Q: The target is a C40 family peptidase from Actinospicaceae, possibly one domain of it, and the design is a 79-residue minibinder.

Target: MITAGAGVAGSSEASAGVRAHHHHARTARHHHHHHEAMVERRPARRPTIVLQPPPSSTSTRGRIALDFAIRQIGKPYVYGGAGPDSYDCSGLTQRAWRAAGVRIPRTTWEQARFGAPVSLDRIQPGDLVIFYADASHVGLYAGDGKVVVAPHQGTYVTVQLMKWMPVHTVRRPG

Starting binder: MKELEKKFQDILKRPNYIKDFFKYLKTEQGKKYPKAYKEVKKAFKEVEKFYEKVGIDENHPAYLTLVTMLMKKFLRKIR

Co-folded model of the target and the binder:
Amino acid sequence: MITAGAGVAGSSEASAGVRAHHHHARTARHHHHHHEAMVERRPARRPTIVLQPPPSSTSTRGRIALDFAIRQIGKPYVYGGAGPDSYDCSGLTQRAWRAAGVRIPRTTWEQARFGAPVSLDRIQPGDLVIFYADASHVGLYAGDGKVVVAPHQGTYVTVQLMKWMPVHTVRRPG
Amino acid sequence: MKELEKKFQDILKRPNYIKDFFKYLKTEQGKKYPKAYKEVKKAFKEVEKFYEKVGIDENHPAYLTLVTMLMKKFLRKIR
């Protein structure tokens, strides 16, 4: 079990001394180009390789939130952190959804009751995944059973498998 | 159990901690707990593929977090 809510305030922000810097979200995700007999003499429409149905406004905002969270990978966990330099779990999700133009509550418990409930079989990128029966941890769904999370003191924003932690509820803010 | 956790924590301090973690896990623990070893290795590969797609390499701090979480997962599975 990945321990949620075990985060302690006061990450060491230790710059780690590593030479690698954080990298940003990729511009393409499994993008495949194709199908347009109807490429009318207008600018060729890039094939819409959709990993999710467009145009879902919730999906679109969720993708924006997820892309933001991916750009935070490698930033330290700090209890109470809400960006730009450090995050706790619900601070990361809050800041990510703010980048998508949606205000969500600060705490994990409030986020567990915010937005529309989503069944696991309808989960989409950017959905809030609240973990543990006490709703003590949250991450952003990244597709393919993965979440972007700020786990706890001594760690950094990272990707984990959703199945490592018991899911309490899934919420779609906007 | 505490002895094993301390060994993992020592490994995580090394510059080549990823290689050393999996070497230790495969050789010293894999015979005792092959299912847990395979599960942890598979999880690492899945996240590694995601990181490669978004431009995150093994020098990135996210890898330390990943291996730390895999250590904790392994310890829980063999409990």

Where do they meet?

A: Binder helices 3 and 4 and their connecting loop cover the target's strand from Y156 to L161, flanked by I70, I73, K146, H152, K163 and W164. All structures and binding outcomes here are predictions, with no measurements behind them.

Q: The first mutant is V47A, in helix 3, where the valine rests on target V159. What happens?

A: It is predicted to bind more weakly than the start, and no reliable pose emerges. Alanine probably leaves a gap over that hydrophobic strand residue.

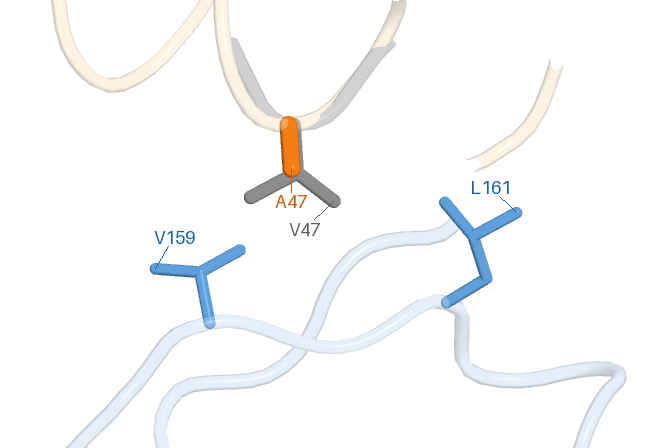
V47A overlaid on the earlier pose near target V159 and L161, with the old side chain gray, the new one orange and target residues blue. In every panel, a dashed line is a polar contact in that particular model; the text follows the consensus of the predictions, so the two can differ.

Q: What about E46Q, I56Y and A62Y together? E46 touches target L161, loop residue I56 touches I73, and A62's backbone hydrogen-bonds to T158.

A: Predicted affinity falls sharply, and the binder's placement is uncertain. Two tyrosines may crowd the interface, but no single replacement can be blamed.

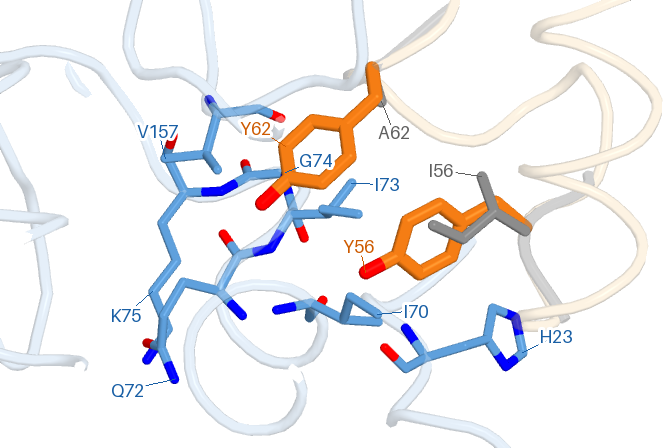
A62Y and I56Y on the earlier pose, near target I70, I73 and V157.

Q: And A62S alone, at that same helix 4 position?

A: It scores level with the start. The pose shifts, and serine only grazes target I73, G74, V157 and T158, so its hydroxyl seems to add little.

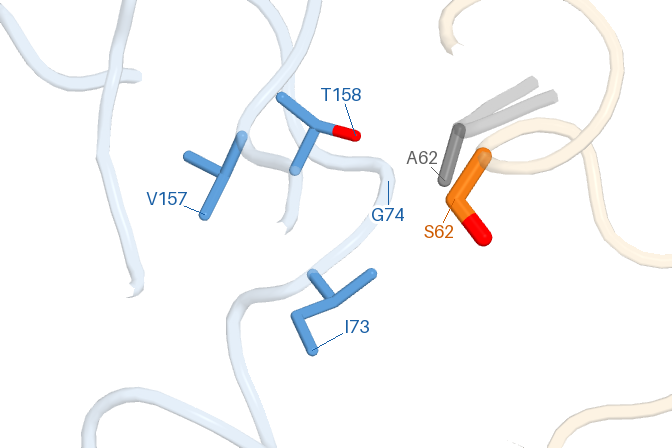
A62S beside target I73, G74, V157 and T158.

Q: Next come N59Y and P61Y. Loop residue N59 has no lasting target contact, while P61 lies against target Y156.

A: This mutant is expected to be a much weaker binder, with no dependable pose. Losing proline or adding two rings might disturb the turn into helix 4.

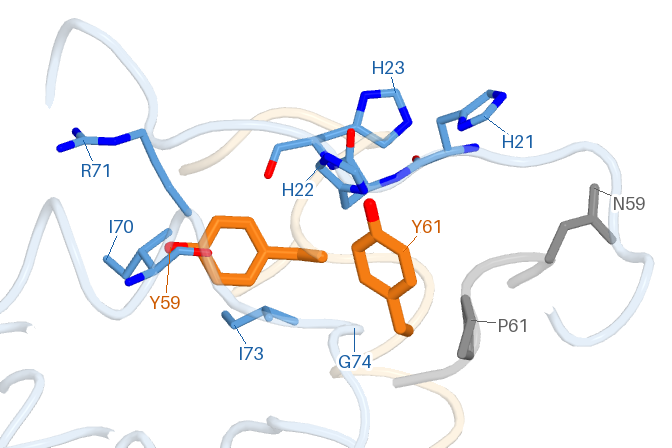
P61Y and N59Y on the earlier pose, near target I70, I73 and G74.

Q: How about Y51F with T65V? Y51, in helix 3, contacts target I73 and V159 and hydrogen-bonds to T158 and V159's backbone. T65, in helix 4, contacts T155 and T158 and hydrogen-bonds to Y156's backbone.

A: It is inferior by the score. F51 keeps only V159, V65 touches Y156 and T158, and binder H60 loses its hydrogen bond to I73's backbone. Both replacements remove hydrogen-bonding hydroxyls, and either loss could be responsible.

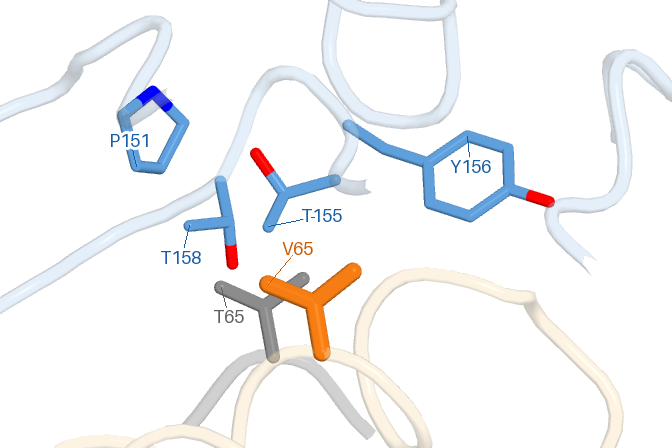
T65V among target P151, T155, Y156 and T158.

Q: Suppose Y51K, P61K and R76S are combined, changing the residues on target V159 and Y156 plus a helix 4 arginine with no regular partner.

A: Predicted affinity hardly moves. The binder adopts a different pose where none of the three holds a target contact, so this says little about lysine at the original interface.

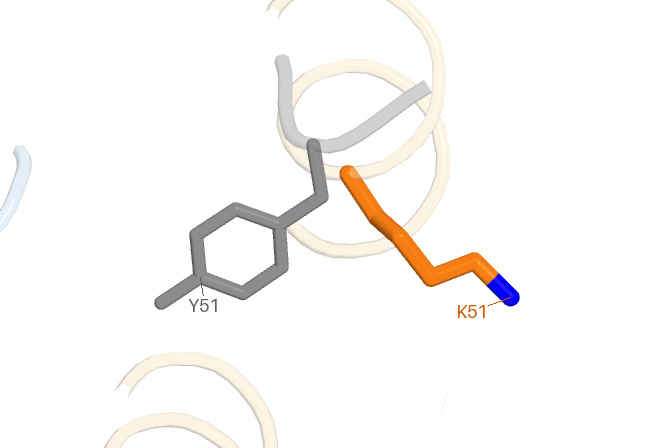
Y51K with the old binder laid onto the new pose, and no target residue close enough to draw.

Q: L66, in helix 4, only brushes target T158 and V159. What does L66V do?

A: It scores about the same. Valine brushes the same pair, suggesting leucine's extra length matters little. Binder M69 moves from target H152 to P151, while H60 and K72 lose hydrogen bonds.

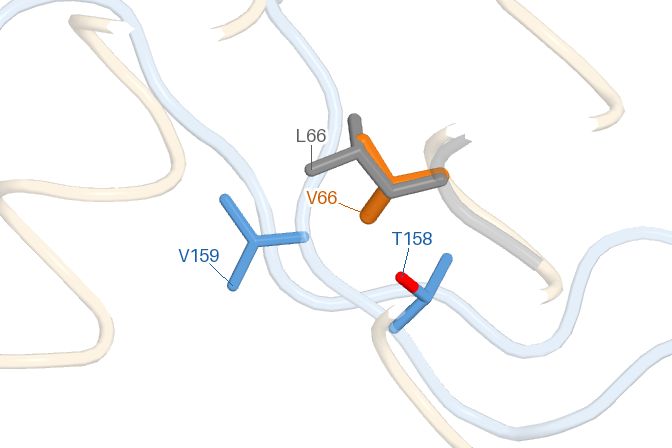
L66V near target T158 and V159, with the old binder laid onto the new pose.

Q: F50, in helix 3, nestles among target I70, A142, K146 and V159. How does F50Y fare?

A: It scores below the start. The pose shifts, and tyrosine retains K146 and V159 but loses I70 and A142. The hydroxyl probably suits this largely nonpolar pocket poorly.

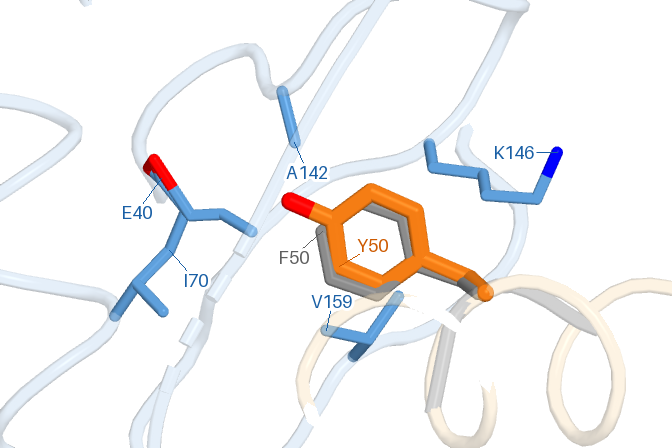
F50Y near target I70, A142, K146 and V159, with the old binder laid onto the new pose.

Q: What of E46I, Y51L and L66Y, changing the residues on target L161, on V159 and beside T158?

A: The mutant is far inferior by the score and has no trustworthy pose. Tyrosine may be too bulky at 66, though the three effects cannot be separated.

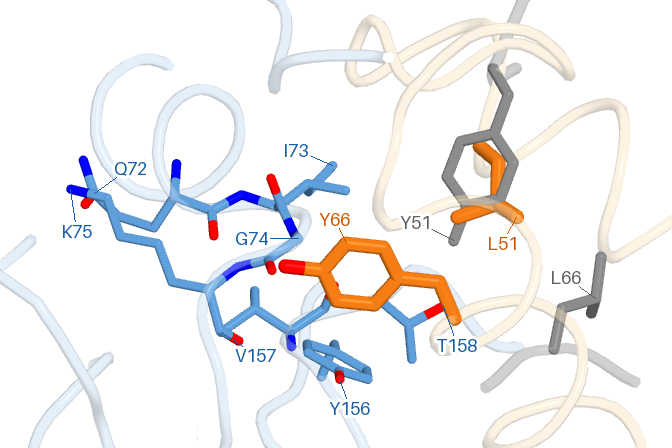
Y51L and L66Y on the earlier pose, near target I73, V157 and T158.

Q: And Y51W alone, replacing the tyrosine against target I73, T158 and V159?

A: It is predicted to bind far more weakly, without a convincing pose. The larger indole likely does not fit that space.

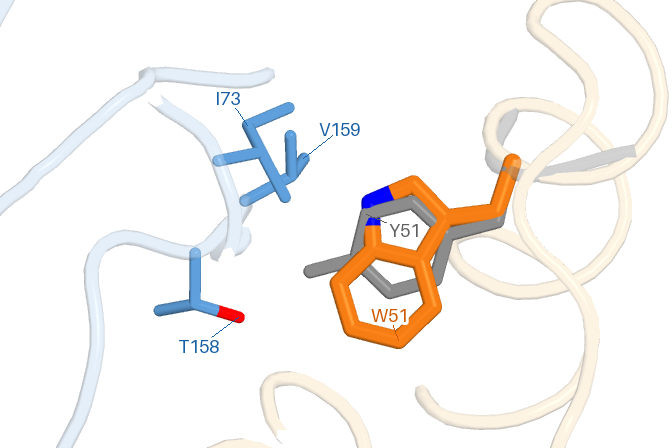
Y51W on the earlier pose, beside target I73, T158 and V159.

Q: D57 sits in the connecting loop with no persistent target contact. What about D57E?

A: Predicted affinity is essentially unchanged. Glutamate keeps the charge and also finds no steady partner. The pose is different, which these contacts do not explain.

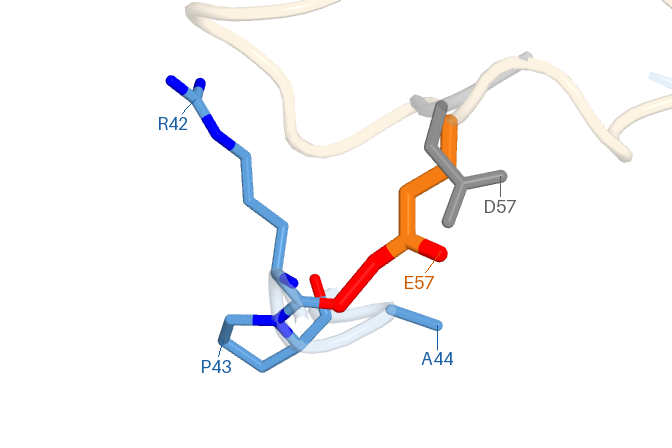
D57E near target R42, P43 and A44, with the old binder laid onto the new pose.

Q: Now Y51K, V54K and R76K. Y51 lies on target I73 and V159, V54 in helix 3 lies on I70, and R76 has no steady partner.

A: It scores far below the start, still the best design so far, and its placement is unresolved. Two charges facing a hydrophobic patch are a plausible cause, although Y51K was tolerated in another combination and pose.

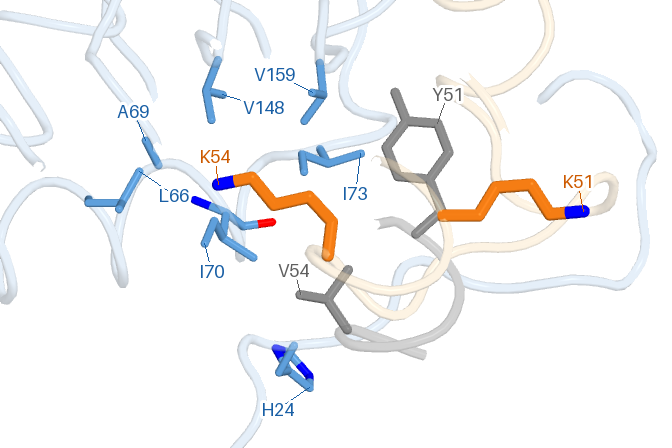
Y51K and V54K on the earlier pose, near target I70, I73 and V159.

Q: What if Y51F, removing the hydroxyl by target T158 and V159, is paired with R79Q, at the binder's non-contacting C-terminus?

A: It is expected to be a stronger binder, and both replacements carry forward. F51 touches V159 and binder A62 settles against T158, while Q79 stays unengaged and H60 loses its hydrogen bond. Y51's hydrogen bonds appear dispensable, casting suspicion on T65V earlier, but neither replacement is isolated and the contacts do not clearly explain the gain.

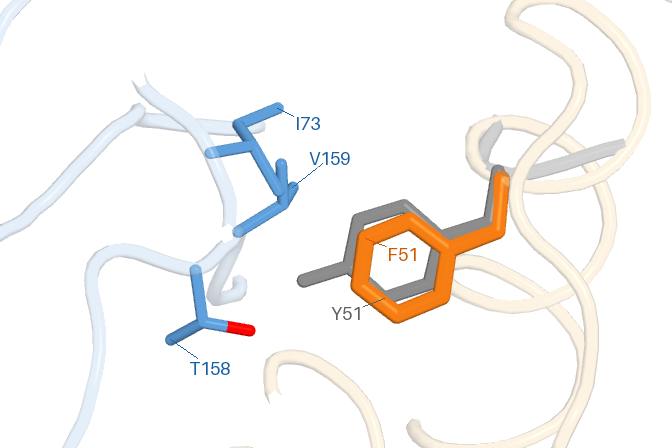
Y51F near target I73, T158 and V159, with the old binder laid onto the new pose.

Q: In that design, T65 touches target P151, T155, Y156 and T158 and hydrogen-bonds to Y156's backbone. What does T65S do?

A: Predicted affinity rises over the best design so far, so serine stays. It keeps the hydrogen bond and touches Y156 and T158, while binder M69 reaches V149. Unlike valine, serine preserves the hydroxyl, and shedding a methyl may let the helix settle better.

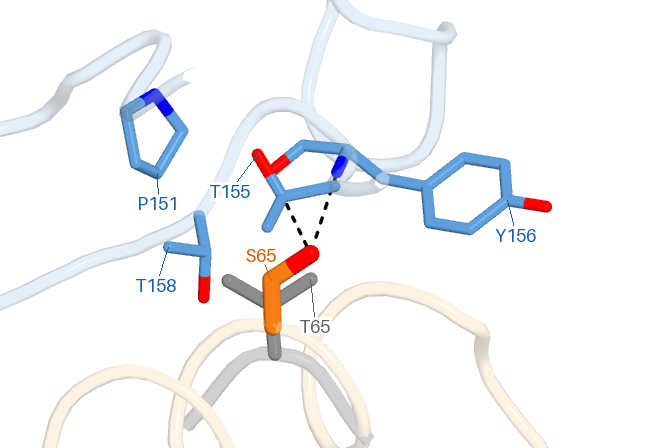
T65S among target P151, T155, Y156 and T158.

Q: On that background, what about A43D, T68D and K73E? A43, in helix 3, touches target L161 and W164. In helix 4, T68 skims H152 and T155, while K73 lies on W164 and hydrogen-bonds to its backbone.

A: This mutant is predicted to bind much more tightly, and all three are kept. D43 retains both contacts, adding a salt bridge to K163 and a hydrogen bond to W164. D68 hydrogen-bonds to H152, and E73 stays on W164 without the backbone bond.

In the shifted pose, binder E46 pairs with target K146, M69 trades V149 for W164, and binder K42 is no longer near the like charge of K163. Better charge complementarity is the likely reason, though the credit belongs to the set.

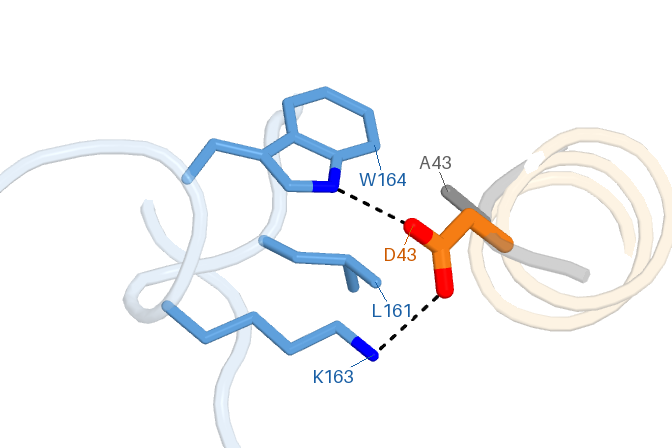
A43D beside target L161, K163 and W164.

Q: Which design is best overall?

A: That last one, carrying A43D, Y51F, T65S, T68D, K73E and R79Q. It scores far above the start, with a confidently predicted interface.

Final binder: MKELEKKFQDILKRPNYIKDFFKYLKTEQGKKYPKAYKEVKKDFKEVEKFFEKVGIDENHPAYLSLVDMLMKEFLRKIQ

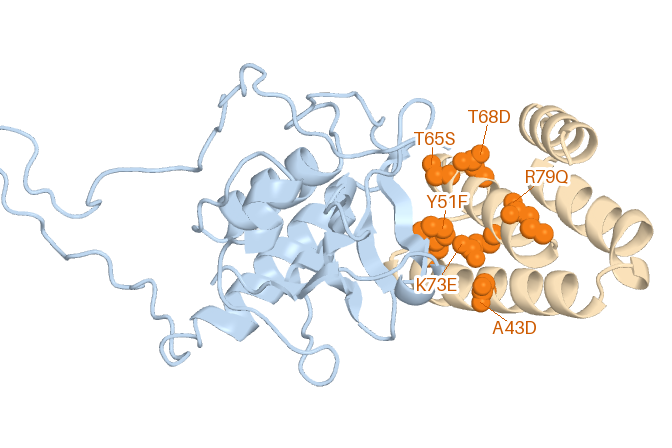
The final complex, with the target pale blue, the binder pale orange and side chains differing from the start as orange spheres.

Q: What does this target want from a binder?

A: The predictions favor a fitted hydrophobic core: binder V47, F50 and F51 around target V159, with V54 and I56 covering I70 and I73. Along helix 4, they favor a small residue at 62, a small hydroxyl at 65 for Y156's backbone, and nonpolar L66, M69 and L70 against W164. At the rim, they favor acidic groups, taken together: D43 and E46 facing target K163 and K146, D68 by H152, and E73 by W164.

They disfavor shrinking V47, adding a hydroxyl to F50 and putting tryptophan at 51. Less certainly, since these come from combined replacements, they argue against lysines on the hydrophobic patch, tyrosines around the connecting loop and losing the hydroxyl at 65.